# Editing a minibinder against a DUF1492 domain-containing protein

The target is a DUF1492 domain-containing protein from Eubacteriales.

Target sequence: MTKSDLEQLTLLNSEISRDLERLQELYALLTGCTSSISGLPHIGLLRGSDRTDKFVSMIDVLEQQIKERVLDSAALYIQIWSYINTIHDPLVRQIIALRYIDGLPWQQVANNIGGGISADHARILLNRYLAANAG

Starting binder sequence: MSREEREELRRRRRELLDAFSDALREMGKELQKRFRGIIRQLRRSNGSSEEAEKELEDVAEDFQESIRDAARRALDIAEELEEEEEEDR

Structure prediction before any mutation:
Amino acid sequence: MTKSDLEQLTLLNSEISRDLERLQELYALLTGCTSSISGLPHIGLLRGSDRTDKFVSMIDVLEQQIKERVLDSAALYIQIWSYINTIHDPLVRQIIALRYIDGLPWQQVANNIGGGISADHARILLNRYLAANAG
Amino acid sequence: MSREEREELRRRRRELLDAFSDALREMGKELQKRFRGIIRQLRRSNGSSEEAEKELEDVAEDFQESIRDAARRALDIAEELEEEEEEDR
């Protein structure tokens, strides 16, 4: 498992959050509120039932995307957990769990480990482990 | 419908949309919290990947049901608004 593979969980969780924001924006358009919607086409040219049909279609697509990303996230949590179980070094296991399962910033990872380890030291230690064990 | 009634309807829409935004945000936080909790528990107990998969799938199903309920609620509101717009024409 590579560093890029581990980072995928963080990216998926961020993507799910953005999808939920887009869903709220679609609800605002659907109910007629004049809120700013990033990246969406101007829907003010659509009329009544045509407007609703277009919004239902957009909502269905987004709902399916969210479903796929949530399932991918669940699978990746399992993959990272399984990967941690193959690691003999307890410090490396703890770093991966705090950083990628618990989603903590590197300073909080270091704080949880204790022993005076710095955020940079924890990150470098993990990067060295992953490079030595790539594949 | 009067100007005052239209202004009240717009205020009610805004309140509902704010509640949806808050609910969706909390759903996203809760999803991650539940996933993380399940993995922490299974790490401590040395549970099997099959147990983890089932528990995470249950959480994903609950989350998707909540999304679908929110979408249905939004569509109900949109249908009410279309009926009112047609009546005002």
């Amino acid at each position: 498992m590579t560093k890029s593979d581990l980072e995928q969980l963080t990216l998926l969780n961020s993507e799910i959050s953005r999808d939920l924001e887009r869903l709220q924006e679609l609800y605002a358009l659907l109910t007629g509120c004049t809120s700013s919607i990033s990246g969406l086409p101007h829907i003010g040219l659509l009329r009544g039932s045509d407007r609703t049909d277009k919004f239902v279609s957009m909502i269905d697509v987004l709902e399916q995307q969210i479903k796929e990303r949530v399932l991918d996230s669940a699978a990746l949590y399992i993959q990272i957990w399984s990967y941690i179980n193959t690691i003999h070094d307890p410090l490396v296991r703890q770093i991966i769990a705090l950083r990628y399962i618990d989603g903590l910033p590197w300073q909080q990872v270091a704080n949880n480990i204790g022993g005076g380890i710095s955020a940079d030291h924890a990150r470098i230690l993990l990067n060295r482990y992953l490079a030595a064990n790539a594949g | 419908m009067s100007r005052e009634e239209r202004e009240e309807l717009r205020r009610r829409r805004r309140e509902l949309l704010d509640a949806f935004s808050d609910a969706l945000r909390e759903m996203g936080k809760e999803l991650q919290k539940r996933f993380r909790g399940i993995i922490r528990q299974l790490r401590r107990s040395n549970g099997s990947s099959e147990e983890a998969e089932k528990e995470l799938e249950d959480v994903a199903e609950d989350f998707q049901e909540s999304i679908r309920d929110a979408a249905r609620r939004a569509l109900d509101i949109a249908e009410e608004l279309e009926e009112e717009e047609e009546e005002d024409r």

All structures and effects on binding described here are computed predictions, not measurements.

## S48Y

The starting binder is the first reference for comparison. Its loop residue Ser48 only grazes target Trp81. What happens with tyrosine here?

Prediction: S48Y is expected to hurt greatly, and the reference stays. No reliable bound arrangement emerges, so contacts cannot explain the loss.

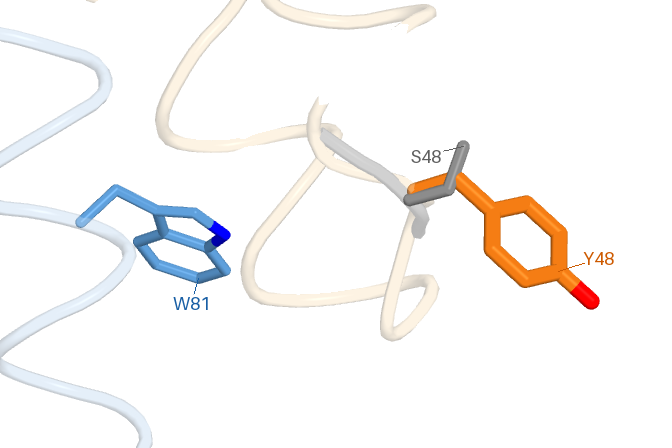
S48Y beside target Trp81, with the old side chain gray, the new one orange and the target blue. Each close-up shows one of several predicted models, with close polar atoms joined by dashes; a bond that most other predictions lack is treated as absent in the text.

## L24F

Leu24, in binder helix 1, rests against target Gln24 and Tyr27. How does phenylalanine compare?

Prediction: The variant comes out far behind in the calculation, with no dependable placement on the target. A rigid ring may be too bulky for the space that leucine fills.

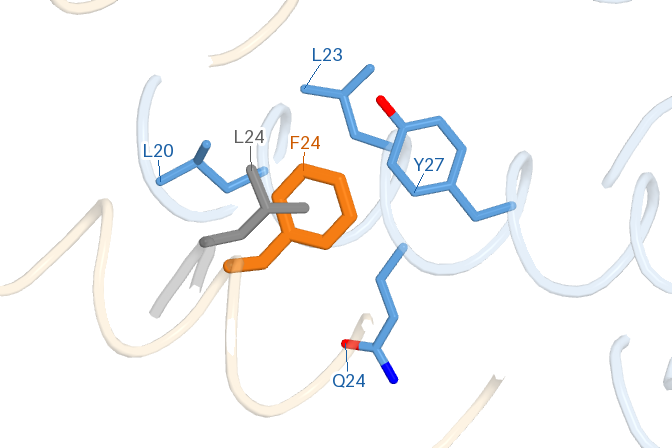
L24F with target Leu20, Leu23, Gln24 and Tyr27.

## R13L, R36Y and I39V

In binder helix 1, Arg13 touches target Thr31 and Cys33, and Arg36 touches target Tyr77 and Asp102. They hydrogen-bond to the target backbone at Thr31 and Ile101, respectively. Binder Ile39 meets target Tyr77, Trp81 and Ile101. What do R13L, R36Y and I39V do together?

Prediction: Predicted binding is much weaker, and the binder's position is uncertain. Losing the arginine hydrogen bonds could contribute, but no single edit can be blamed.

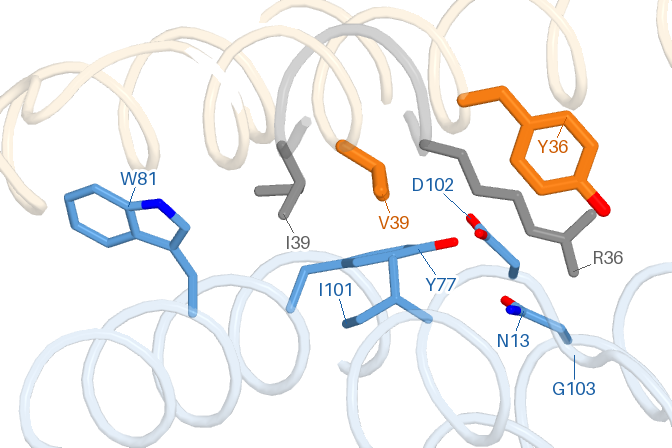
R36Y and I39V near target Tyr77, Trp81, Ile101 and Asp102.

## I67V

Ile67, in binder helix 2, lies against target Glu63. What follows from trimming it to valine?

Prediction: The edit is strongly disfavored by the calculation. Isoleucine's extra carbon may supply important packing, though there is no trustworthy model of this complex to confirm it.

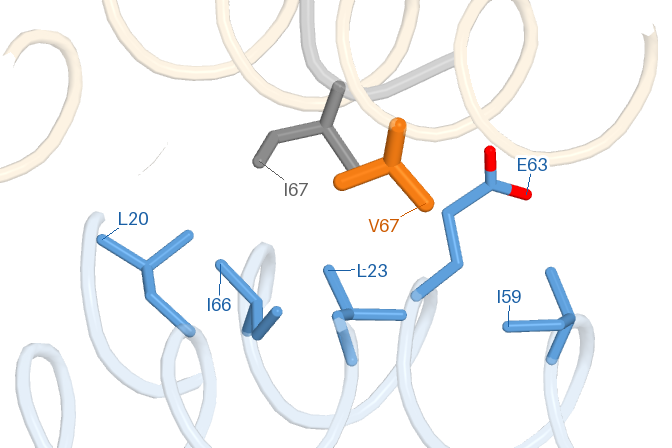
I67V among target Leu20, Leu23, Glu63 and Ile66.

## L75R

Binder Leu75, in helix 2, contacts target Leu30 and Val56. How does arginine fare here?

Prediction: L75R is predicted to destabilize the complex. Its contacts are unresolved, but a charged group is probably a poor partner for these nonpolar side chains.

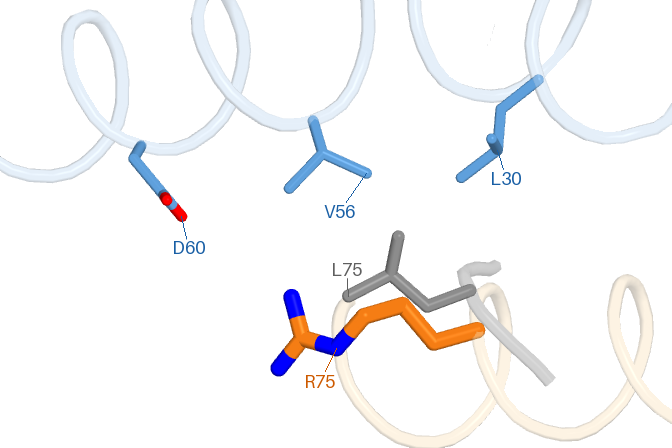
L75R with target Leu30, Val56 and Asp60.

## F20L

Phe20, in binder helix 1, leans on target Tyr27. What is the effect of exchanging it for leucine?

Prediction: Predicted binding is much stronger, and this variant becomes the reference. Binder Leu20 has no consistent target contact in this model. Elsewhere, binder Ile67 gains contact with target Ile66, while binder Arg13 loses its hydrogen bond to target Thr31. Removing the ring may let the helices settle better, although the contacts hardly explain so large a gain.

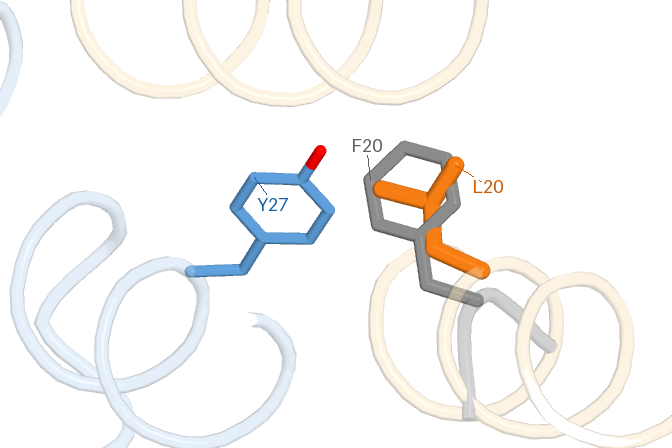
F20L beside target Tyr27.

## L17M

Binder Leu17, in helix 1, touches target Tyr27, Ala28 and Cys33. How does methionine compare?

Prediction: L17M is expected to help and joins F20L in the reference. Met17 lies against target Tyr27, Thr31 and Cys33. Binder Leu81 now reaches target Arg51, and binder Glu85 hydrogen-bonds to the backbone of target Gly48, though binder Leu75 leaves target Val56. A flexible, unbranched chain may fit better where the target helix gives way to a loop.

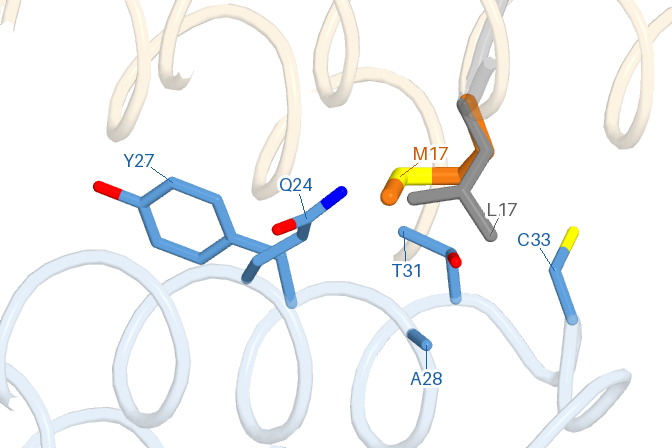
L17M with target Tyr27, Ala28, Thr31 and Cys33.

## I77T

Ile77, in binder helix 2, sits against target Thr31. What does threonine do in its place?

Prediction: The variant falls behind in the calculation. Thr77 still touches target Thr31, but the recently gained contacts of binder Leu81 and Glu85 disappear. A smaller, more polar side chain probably supports this end of the interface less well.

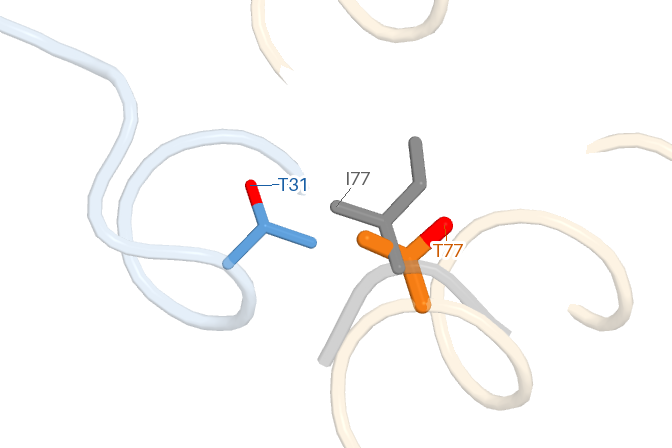
I77T beside target Thr31.

## L42P

Binder Leu42, late in helix 1, contacts target Trp81. What happens with proline?

Prediction: Computed binding is about the same, and the reference is kept. Pro42 makes no lasting target contact, while binder Ile39 picks up target Ile78. Proline usually disrupts helices, but may be tolerated this near the end of one.

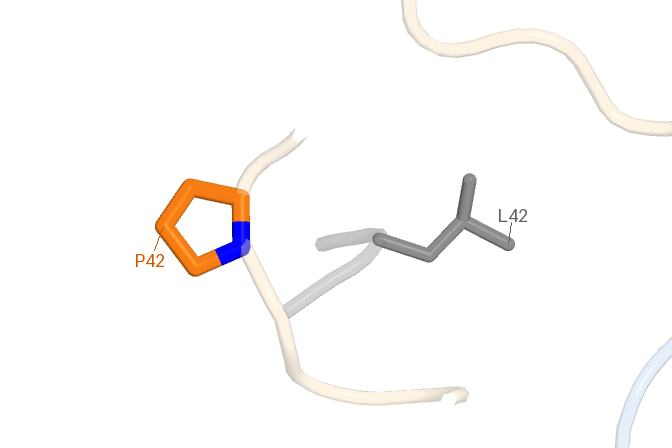
L42P, with the old binder laid onto the new pose and no target residue close enough to draw.

## M17P

Met17, in binder helix 1, meets target Tyr27, Thr31 and Cys33. What does proline do at this position?

Prediction: M17P is predicted to destabilize the complex severely. Pro17 retains only target Cys33, and binder Glu85 loses its links to target Gly48 and Arg51. Proline lacks both methionine's reach and a backbone amide hydrogen, so it probably sacrifices packing and distorts the helix.

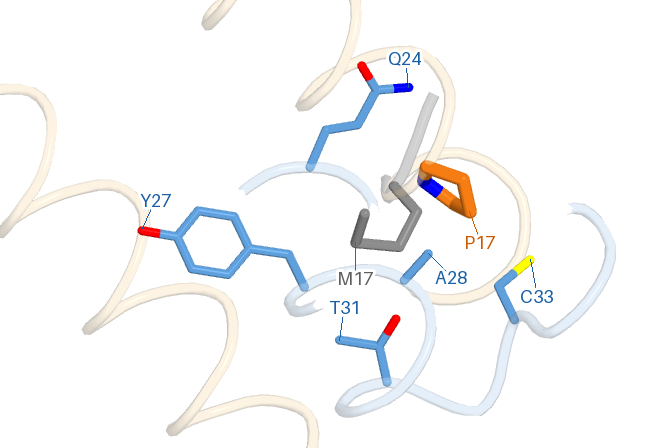
M17P with target Tyr27, Thr31 and Cys33.

## A78V

Binder Ala78, in helix 2, touches target Leu30. How does the larger valine fare?

Prediction: The calculation heavily disfavors it. Val78 adds contact with target Thr31, but binder Gln64 and Glu85 lose hydrogen bonds to the target backbone. The branched side chain may act as a wedge where the helices approach closely, gaining a local contact at the expense of distant ones.

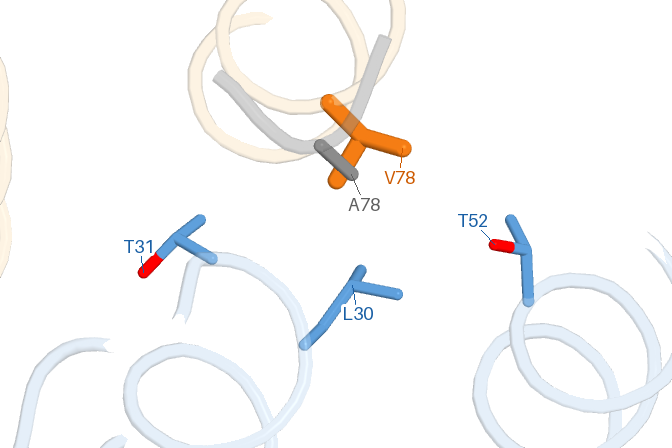
A78V with target Leu30, Thr31 and Thr52.

## E53D

Glu53, in binder helix 2, lies along target Ile78. What follows from aspartate, which has the same charge and one less carbon?

Prediction: Predicted binding is far weaker, with no well-defined complex. Since the charge is preserved, glutamate's longer reach or greater preference for helices may be what counts.

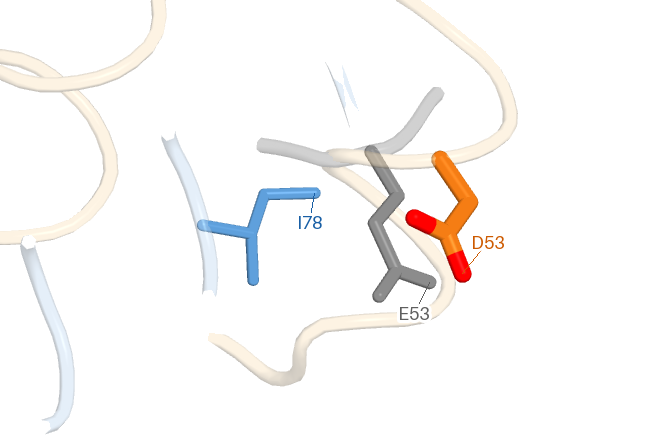
E53D beside target Ile78.

## R43M, L75F and E85D

Binder Arg43, in helix 1, touches target Trp81. In binder helix 2, Leu75 meets target Leu30, while Glu85 hydrogen-bonds to target Gly48 and forms a salt bridge with target Arg51. What is the net effect of R43M, L75F and E85D?

Prediction: The variant comes out about level in the calculation and is not adopted. Met43 keeps target Trp81, Phe75 spreads across target Leu30, Thr52, Val56 and Ile59, and the shorter Asp85 has no regular partner. Broader nonpolar packing may offset the lost polar links, but the effects are not separated.

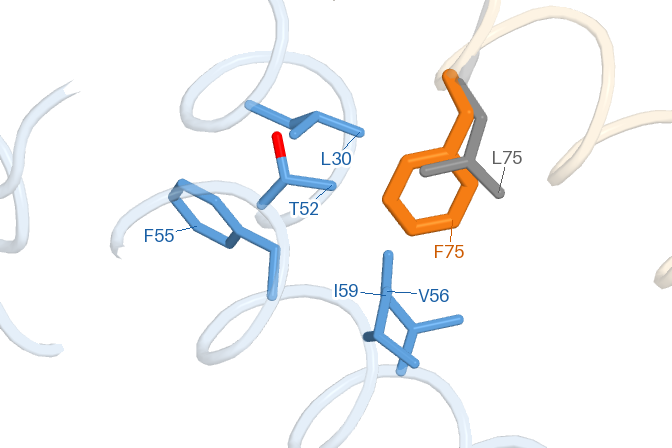
L75F with target Leu30, Thr52, Val56 and Ile59.

## L24Y

Binder Leu24, in helix 1, still contacts target Gln24 and Tyr27. How does tyrosine compare?

Prediction: L24Y is expected to hurt. Tyr24 meets target Leu20, Leu23 and Gln24 but not Tyr27, which also loses its contacts with binder Ala70 and Ala71. Together with L24F, this suggests that an aromatic ring here disturbs the surrounding fit.

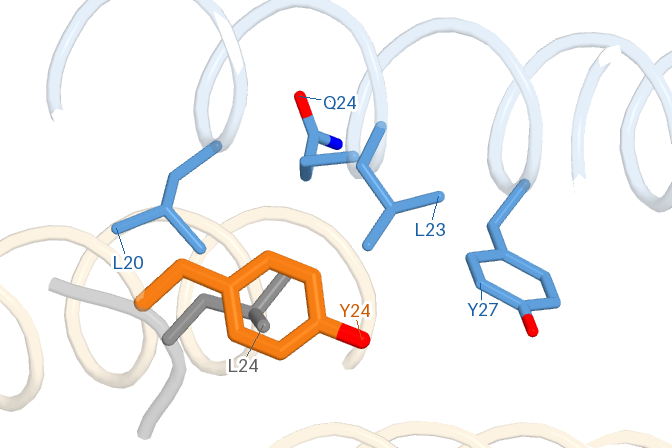
L24Y with target Leu20, Leu23, Gln24 and Tyr27.

## Q32I, S49I and Q64M

Binder Gln32, in helix 1, hydrogen-bonds to target Asn13 and Tyr77. In binder helix 2, Ser49 skims target Ile78 and Trp81, while Gln64 touches target Lys67 and hydrogen-bonds to the backbone of target Glu63. What happens when Q32I, S49I and Q64M make all three nonpolar?

Prediction: The combination is favored by the calculation, and all three edits enter the reference. Ile32 rests on target Asn13, Ile49 on target Ile78, Trp81 and Ser82, and Met64 on target Ile66 and Lys67. Burying more nonpolar surface plausibly outweighs the lost hydrogen bonds, although no edit can be credited alone.

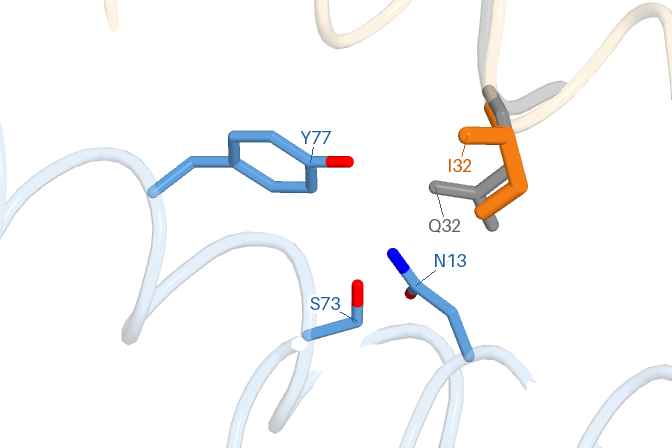
Q32I with target Asn13, Ser73 and Tyr77.

## I32M, R36N and A71L

In binder helix 1, Ile32 touches target Asn13, while Arg36 hydrogen-bonds to target Tyr77 and Ile101 and contacts Asp102. Binder Ala71, in helix 2, meets target Tyr27 and hydrogen-bonds to it through the binder backbone. How do I32M, R36N and A71L fare together?

Prediction: Predicted binding is weaker. Met32 adds target Ile16 and Leu71 adds target Leu23, but the hydrogen bonds from binder positions 36 and 71 vanish, as does one between binder Ser21 and target Gln24. Here the extra packing apparently fails to repay the losses, with each edit's share unknown.

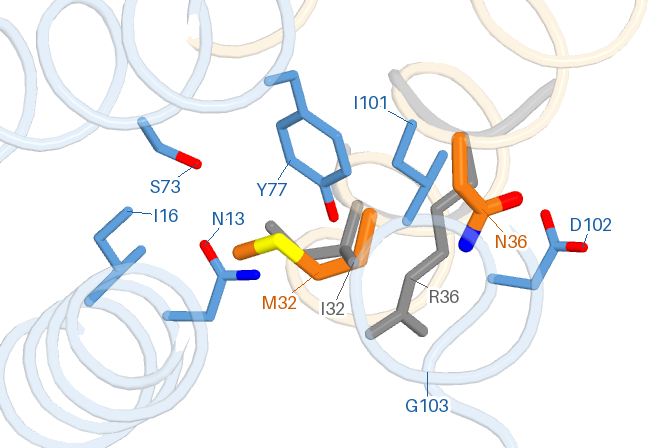
R36N and I32M near target Asn13, Ile16, Tyr77, Ile101 and Asp102.

## A60S

Ala60, in binder helix 2, just brushes target Val70 and Leu71. What does serine's hydroxyl change?

Prediction: Expected binding is essentially unchanged, so alanine stays. Ser60 only grazes target Val70, Leu71 and Ala74, probably too lightly for its polarity to matter.

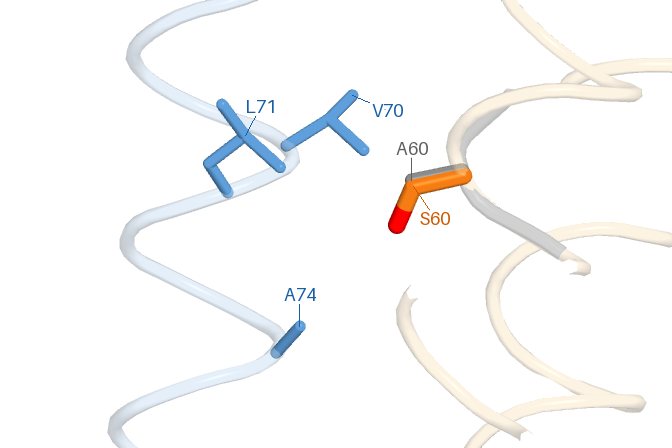
A60S with target Val70, Leu71 and Ala74.

## L31I

Binder Leu31, in helix 1, rests on target Val70. How does its isomer isoleucine compare?

Prediction: The calculation favors neither, and leucine is retained. Ile31 touches target Val70 only faintly, suggesting that close contact here contributes little.

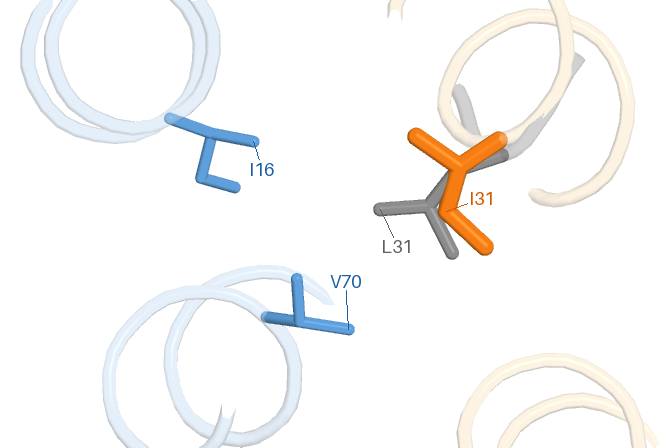
L31I with target Ile16 and Val70.

## F35Q, R36Q and E85A

In binder helix 1, Phe35 covers target Val70, Ala74 and Tyr77, and Arg36 engages target Tyr77, Ile101 and Asp102. Binder Glu85, in helix 2, meets target Arg47, Gly48 and Arg51. What results from F35Q, R36Q and E85A?

Prediction: Modelled binding stays about the same, and the reference stands. The binder shifts on the target. Gln35 hydrogen-bonds to target Ser73 and Gln36 to the backbone of target Ile101 and Asp102, while Ala85 has no persistent contact. The new hydrogen bonds may compensate for the lost packing and salt bridge.

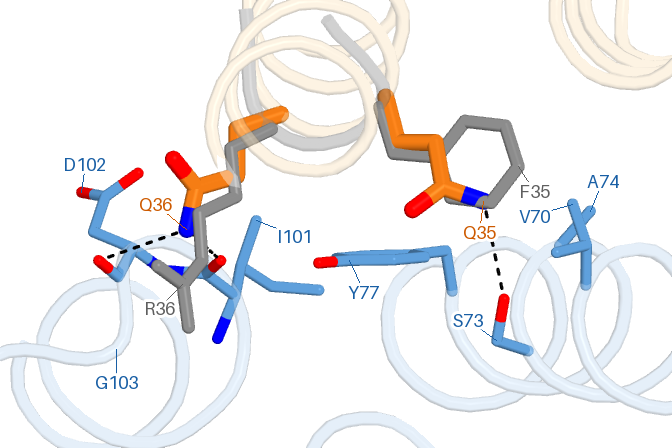
R36Q and F35Q near target Ser73, Tyr77, Ile101 and Asp102.

## The design with L17M, F20L, Q32I, S49I and Q64M

The best design carries these five edits and comes out far ahead of the start in the prediction, with a confidently modelled interface.

Final sequence: MSREEREELRRRRRELMDALSDALREMGKELIKRFRGIIRQLRRSNGSIEEAEKELEDVAEDFMESIRDAARRALDIAEELEEEEEEDR

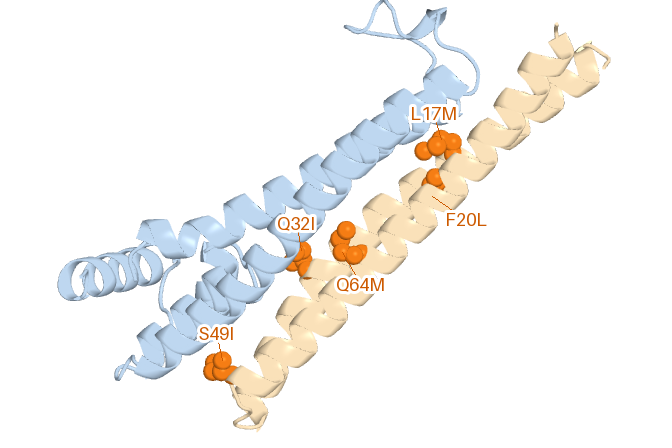
The whole final complex, with the target pale blue, the binder pale orange and side chains that differ from the start as orange spheres.

## What this target wants from a binder

Around target Tyr27, Leu30 and Thr31, the predictions favor nonpolar binder side chains of particular sizes: flexible methionine at 17, leucine over an aromatic ring at 20 and 24, isoleucine at 77 and small alanine at 78.

Along the target helix from Glu63 to Ser82, they favor keeping the full length of binder Ile67 and Glu53. Nonpolar Ile49 and Met64 on the binder also meet this helix, and are favored as a group with Ile32. Near target Ile101 and Asp102, the best design keeps hydrogen bonds from binder Arg36 and a salt bridge from binder Arg40, though neither is tested alone. Binder positions 31, 42 and 60 tolerate the edits tried, and Glu85 can be replaced in some combinations.

The predictions argue against binder proline at 17, tyrosine at 48, arginine at 75, threonine at 77 and valine at 78. Even a one-carbon trim at 53 or 67 carries a large predicted cost, so an edit that looks conservative should not be assumed harmless.